The target is the molybdopterin synthase sulfur carrier subunit from Pseudomonadota.

Target sequence: MTSAAEPSTAAVTVLFFARLREELPQPRLHWPWSEAGTVNELRRDIAAQGNDWAALTEDLLVAVNQEMAGPEQTVKPGDEVAFFPPVTGG

Starting nanobody, numbered sequentially along its chain: QVQLQESGGGLVQAGGSLRLSCAASGTISSFYYVGWYRQAPGKEREFVATILGIGYIDYADSVKGRFTISRDNAKNTVYLQMNSLKPEDTAVYYCAVIDKADPDYDYWGQGTQVTVSS

Computed backbone of the complex, before any changes:
Amino acid sequence: MTSAAEPSTAAVTVLFFARLREELPQPRLHWPWSEAGTVNELRRDIAAQGNDWAALTEDLLVAVNQEMAGPEQTVKPGDEVAFFPPVTGG
Amino acid sequence: QVQLQESGGGLVQAGGSLRLSCAASGTISSFYYVGWYRQAPGKEREFVATILGIGYIDYADSVKGRFTISRDNAKNTVYLQMNSLKPEDTAVYYCAVIDKADPDYDYWGQGTQVTVSS
């Protein structure tokens, strides 16, 4: 959802896929994010909510703006970040 | 607005195969995410398989090696090929879709029943 009413939102859209959608209370978040940081900083910030959100401390894959990214990838306000479990084997 | 039509469910004996389809219609531009989920009576809904527009594919551990997710972009359809079916695969299977143009919304099908072995 594009929200034209968000006040210059210092936020990122966070999406969860695969088993994370059943493990987490929400399939997506609109998360406060006022400055550029890394994917790892973002996931730790969300995980700090505790409970089911601790799943974000696991080894996960990430996409930023629909492109695969690493844990040190820069995330800016307005970005879209998706997390999903690693695929083992291959 | 996107509408989903699930099909391909039914009754099959253990060891058999079924192919589920999830056909999307309406104003969808392309799939960002497609997920298959299932819910057996008295149990919580569980993840089965997913395919993302960026090429990521994953499966629940319980179905790896037996189920294959694929898509046909020309038909806006995603498939779940289910082989070596077991009684524990019995459930209502749902597809969920996120349109690439509007990633804040999930669309869900109404489900198709799969019943294995009797």

Every structure and binding outcome here comes from computational prediction, not measurement.

## Step 1: I54N

Is the swap I54N positive, negative or neutral for affinity?

Negative, the prediction says, so the starting design remains the incumbent. In CDR2, I54 rests against target Q66, M68 and F84, whereas the asparagine variant cannot be placed reliably. A polar amide probably suits the greasy methionine and phenylalanine poorly.

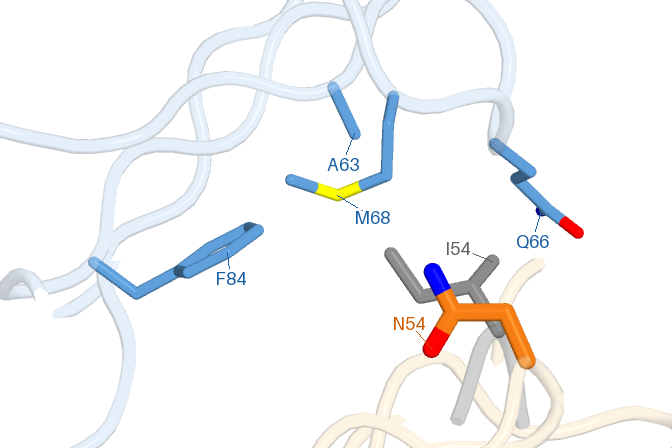
I54N laid onto the earlier pose, with the old side chain gray, the new one orange and target A63, Q66, M68 and F84 blue. These views use one predicted model apiece and draw its polar contacts as dashes; the discussion ignores those that don't recur across predictions.

## Step 2: Y56F

How does Y56F compare with the incumbent?

It is predicted to underperform and is dropped. Y56 in CDR2 touches target L61, F84 and V87 and hydrogen-bonds to the backbone of P85. Phenylalanine lacks the hydroxyl for that bond, which may explain the loss, though its pose is too uncertain to tell.

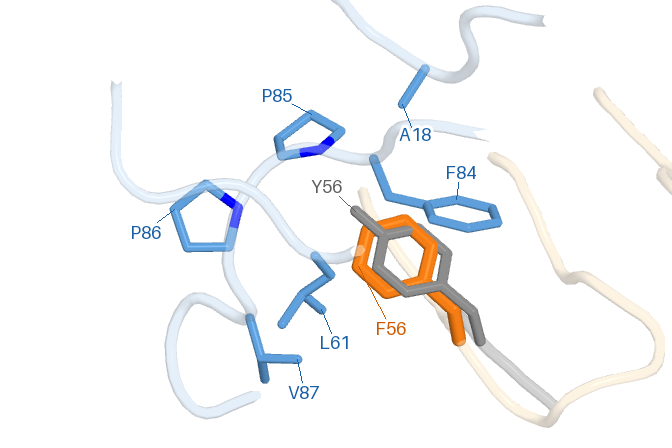
Y56F beside target L61, F84, P85 and V87.

## Step 3: Y32W

Does the Y32W variant lose affinity?

No, it gains predicted affinity and becomes the incumbent. Tryptophan keeps this CDR1 position's contacts with target F17 and Q66 and its hydrogen bond to E80, while trading packing against E80 for A63. Binder I54 loses touch with target Q66. The larger ring plausibly covers more nonpolar surface while still donating a hydrogen bond.

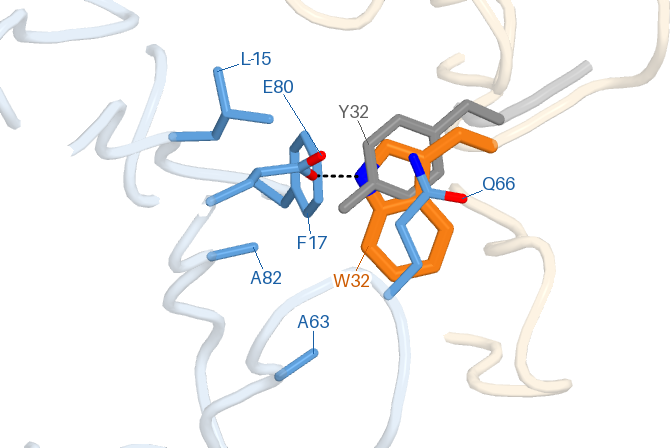
Y32W among target F17, A63, Q66 and E80.

## Step 4: D104F

Is it true that D104F would impair recognition?

No, modelled recognition stays about level, and D104 remains. This CDR3 aspartate only grazes target T13 and R28. Phenylalanine settles against T13 and makes a backbone hydrogen bond with R28, but these added contacts bring no evident benefit.

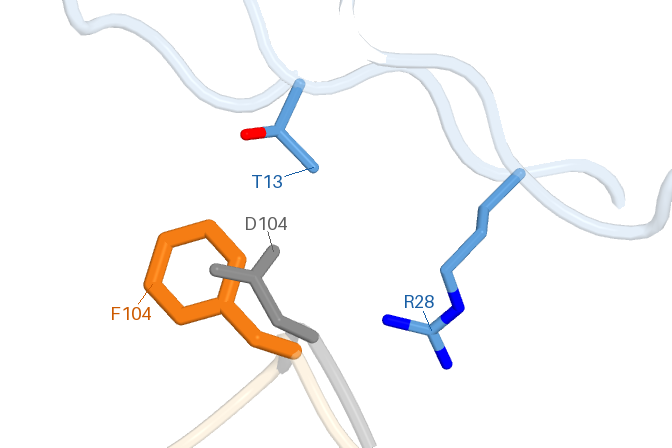
D104F near target T13 and R28.

## Step 5: P103V

Put plainly, does P103V help or harm binding?

It helps in the prediction and is carried forward. Like proline, valine at this CDR3 position touches target E80 and has a backbone hydrogen bond with R28. It also reaches target L15, a nonpolar contact that may be useful in this particular design.

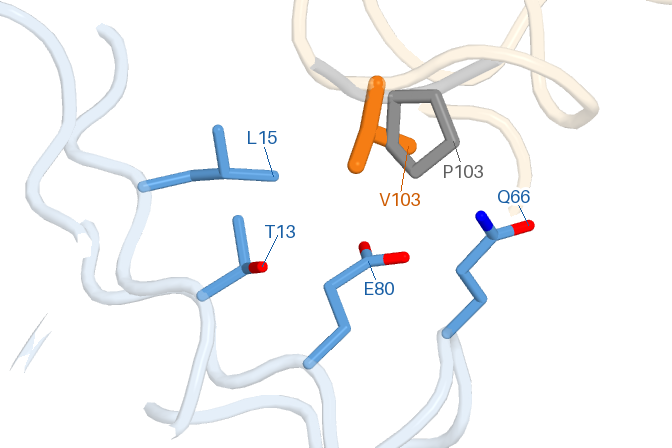
P103V beside target L15 and E80.

## Step 6: W32F

How does predicted affinity change with W32F?

It falls, so W32 stays in CDR1. Phenylalanine still meets target F17 and Q66, and binder I54 regains Q66, but the A63 contact and the hydrogen bond to target E80 disappear. Tyrosine and tryptophan both make that bond, suggesting that a ring alone is not enough.

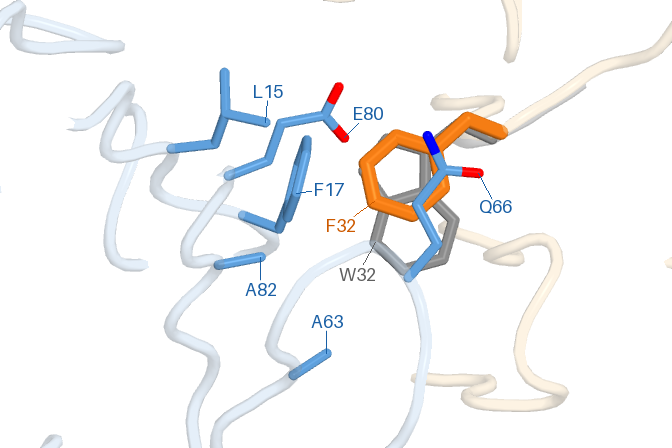
W32F among target F17, A63, Q66 and E80.

## Step 7: Y33W

Does Y33W rate as positive, negative or neutral for affinity?

Positive, as computed, and it joins the incumbent. Both rings at this CDR1 position lie against target F17 and R21. The broader indole may cover them more fully, but the unchanged partners leave the gain unexplained.

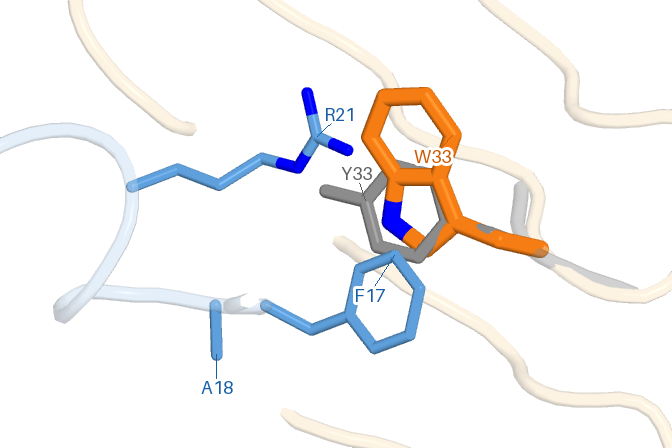
Y33W beside target F17, A18 and R21.

## Step 8: V103P

How does the reversal V103P measure up to the incumbent?

It is expected to roughly match it, and valine stays. Proline gives up target L15 while keeping the E80 contact and the backbone bond with R28. Valine's earlier advantage does not show now that binder W33 is present, so the L15 contact seems dispensable here.

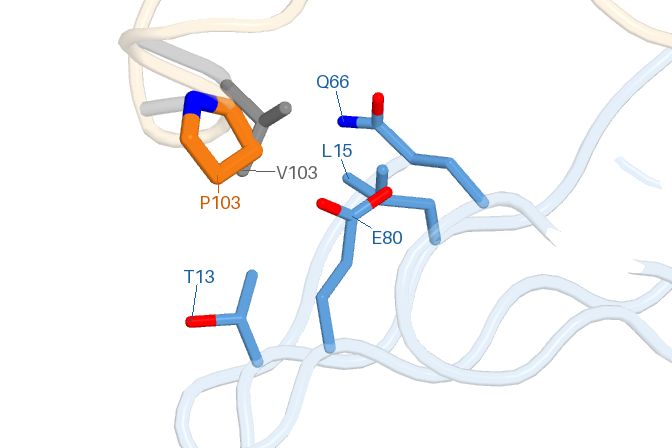
V103P beside target L15 and E80.

## Step 9: Y105W and D106Y

Do Y105W and D106Y together cost affinity?

Yes, the predicted loss is large, and neither is kept. In CDR3, D106 forms salt bridges with target R21 and R28, whereas tyrosine merely leans on R21. Binder position 105 goes from brushing R28 to having no steady partner. Binder F47 also loses its backbone bond with target E22, and binder T50 leaves target A18. Removing the negative charge between two arginines is the likeliest cause, though neither swap is tested alone.

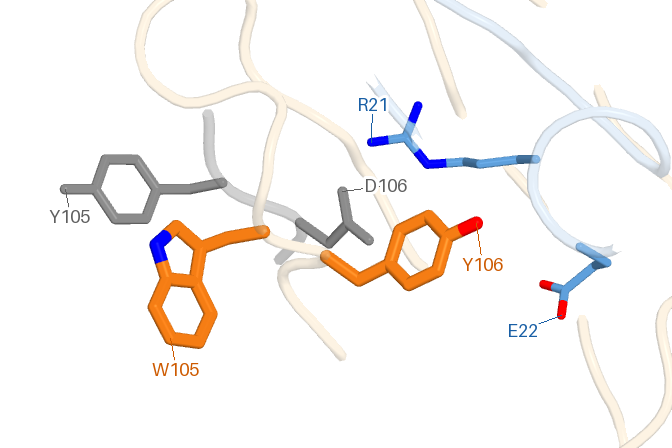
D106Y and Y105W near target R21 and E22, with the old binder laid onto the new pose.

## Step 10: I57S and Y105R

Would I57S with Y105R impair recognition?

No, recognition is predicted to improve, and both enter the incumbent. Their own contacts do not say why: before and after, CDR2 position 57 only skims target V87, and CDR3 position 105 only skims target R28. In the binder's framework, Y37 now touches and hydrogen-bonds to target E22, while F47 loses target A18 and its backbone bond with E22. The nanobody may sit a little differently, but neither swap can be credited alone.

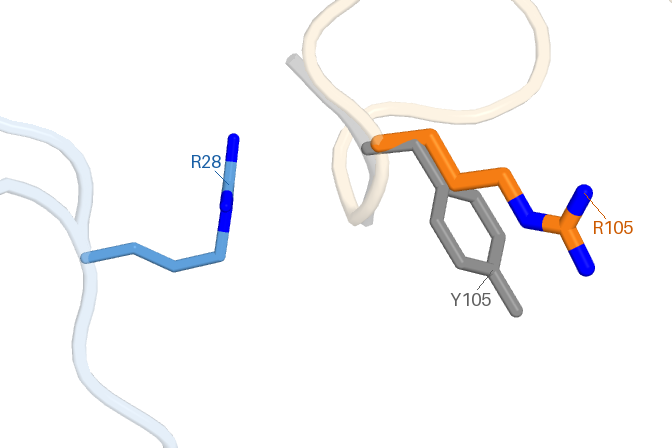
Y105R near target R28.

## Step 11: L52I and I98Y

Does combining L52I and I98Y help or harm?

It harms predicted binding badly, and the incumbent stands. L52 in CDR2 contacts target F17 and F84, and I98 in CDR3 also meets F17. The variant has no dependable pose. Altered branching or a bulky ring could disturb the fit around F17, but their effects cannot be separated.

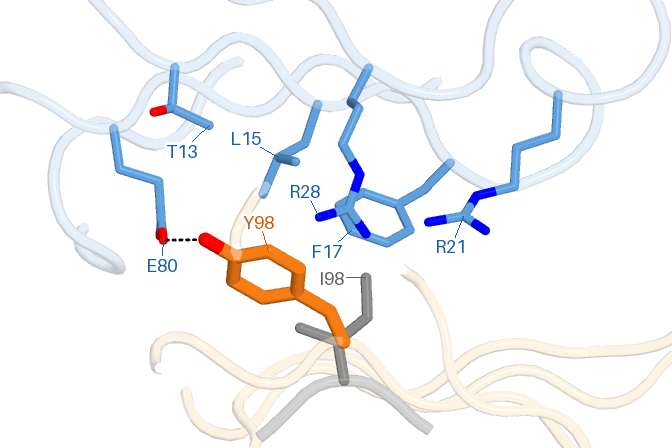
I98Y among target L15, F17, R21, R28 and E80.

## Step 12: L52Y and Y56F

What happens to predicted affinity with L52Y and Y56F?

It falls sharply, and both CDR2 swaps are discarded. Binder L52 lies against target F17 and F84, while binder Y56 contacts A18, L61, F84 and V87 and bonds to the P85 backbone. No trustworthy pose emerges for the pair. Y56F was already unfavorable alone in the starting design, and tyrosine at 52 may add crowding.

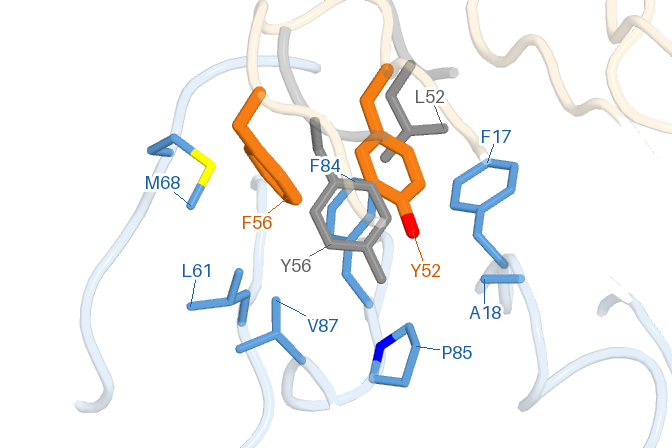
L52Y and Y56F among target F17, A18, L61, F84, P85 and V87.

## Step 13: W32F and W33S

Is W32F with W33S positive, negative or neutral for affinity?

Negative by prediction, so both CDR1 tryptophans stay. F32 keeps target F17 and Q66 and picks up A82, but loses A63 and the bond to E80. S33 keeps target F17 but no longer reaches R21. Elsewhere, binder Y37 and Y56 release target E22 and A18, respectively, while binder F47 and I54 regain A18 and Q66. The result agrees with W32F alone, leaving serine's share unclear.

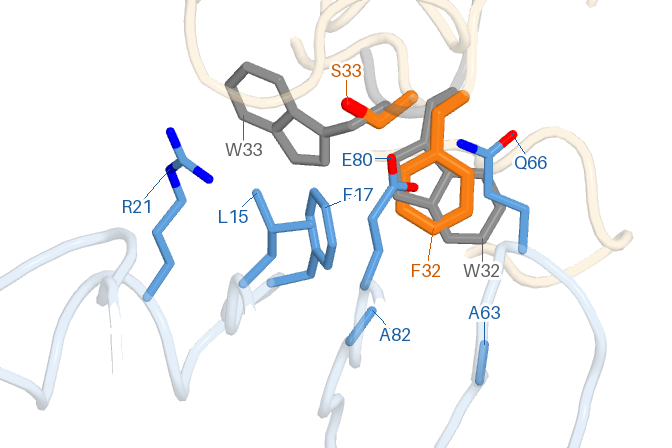
W32F and W33S among target F17, R21, A63, Q66, E80 and A82.

## Step 14: K100L and D104Y

How does K100L with D104Y fare against the incumbent?

It is predicted to fall far short and is set aside. In the incumbent's CDR3, K100 lies along target Q66 and shares a backbone hydrogen bond with it, and D104 by now hydrogen-bonds to target H30. The variant's placement is uncertain. Losing two charged residues may suit this polar patch poorly, although an earlier design tolerated a ring at 104, and neither swap can be singled out.

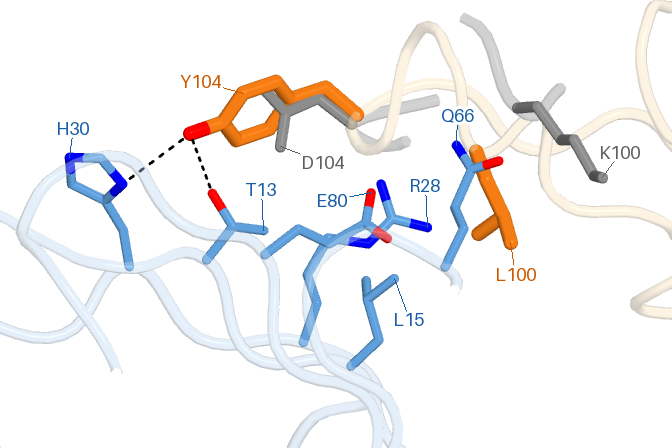
K100L and D104Y near target T13, R28, H30 and Q66.

## Step 15: Y56H

Does Y56H lose affinity for the target?

Yes, a great deal in the model, so Y56 stays in CDR2. Histidine keeps target F84, V87 and the bond to the P85 backbone, but loses A18 and L61. Binder I54 also leaves target F84. New contacts from binder F47 to target A18 and R19, and a salt bridge from binder D58 to R19, do not compensate. Together with Y56F, this suggests that the site needs both tyrosine's nonpolar bulk and its hydrogen bond.

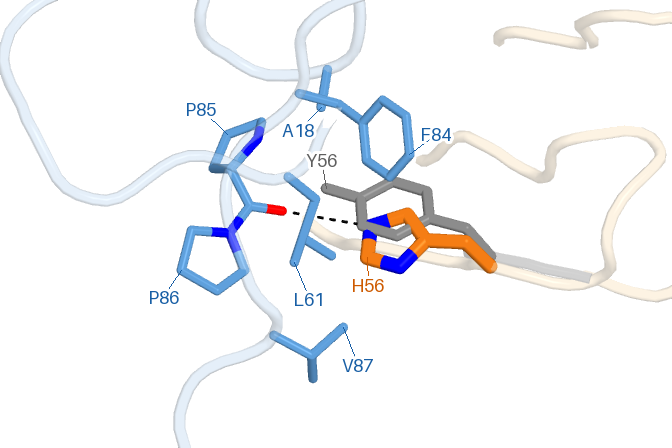
Y56H beside target A18, L61, F84, P85 and V87.

## Step 16: S57T

Is it fair to say that S57T would impair recognition?

No, computed recognition is about the same, and serine remains. Either side chain at this CDR2 position makes only glancing contact with target V87, so the extra methyl probably has little to act on.

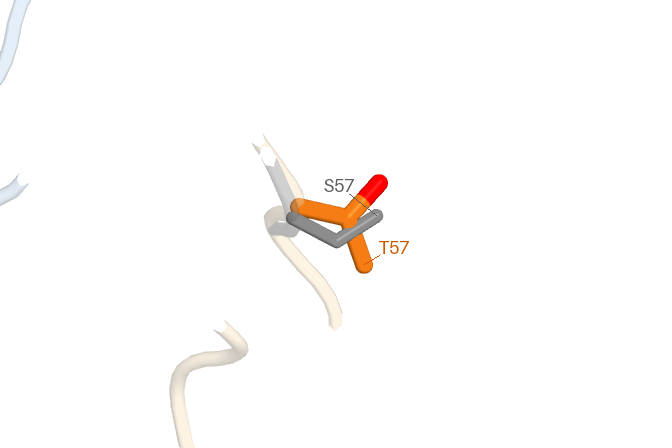
S57T, with no target residue close enough to be drawn.

## The overall best

Which design comes out ahead?

The one carrying Y32W, Y33W, I57S, P103V and Y105R. It is predicted to bind far better than the start, with a confidently modelled interface.

Final sequence: QVQLQESGGGLVQAGGSLRLSCAASGTISSFWWVGWYRQAPGKEREFVATILGIGYSDYADSVKGRFTISRDNAKNTVYLQMNSLKPEDTAVYYCAVIDKADVDRDYWGQGTQVTVSS

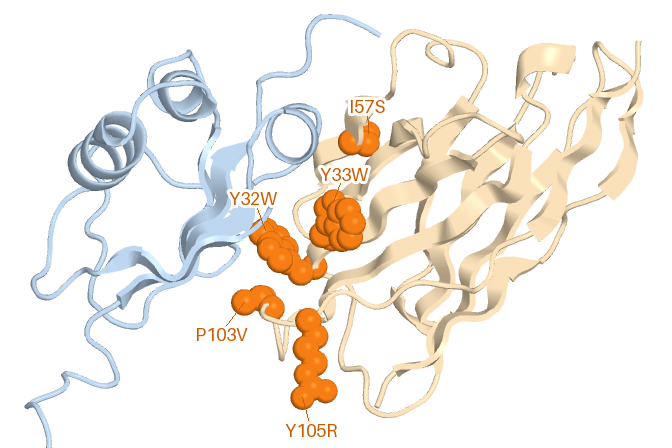
The final complex, with the target pale blue, the binder pale orange and side chains that differ from the start as orange spheres.

What does this target want from a binder?

The predictions favor nonpolar cover over target F17 and F84. Binder W32, W33, L52 and I98 surround F17, while L52, I54 and Y56 meet F84. Two positions do best with a large ring that also donates a hydrogen bond: tryptophan at 32 for target E80, and tyrosine at 56 for the target's P85 backbone.

Around that core, the favored design pairs binder D106 with target R21 and R28, binder Y37 with target E22, and binder K100 with target Q66. Binder S57 and R105 help as a pair despite little direct contact, and there is room for threonine at 57 or proline at 103.

The predictions argue against asparagine at binder position 54, phenylalanine at 32, and phenylalanine or histidine at 56. On the weaker evidence of paired swaps, they also discourage reshaping L52 and I98, or replacing CDR3's charged contacts with large uncharged side chains.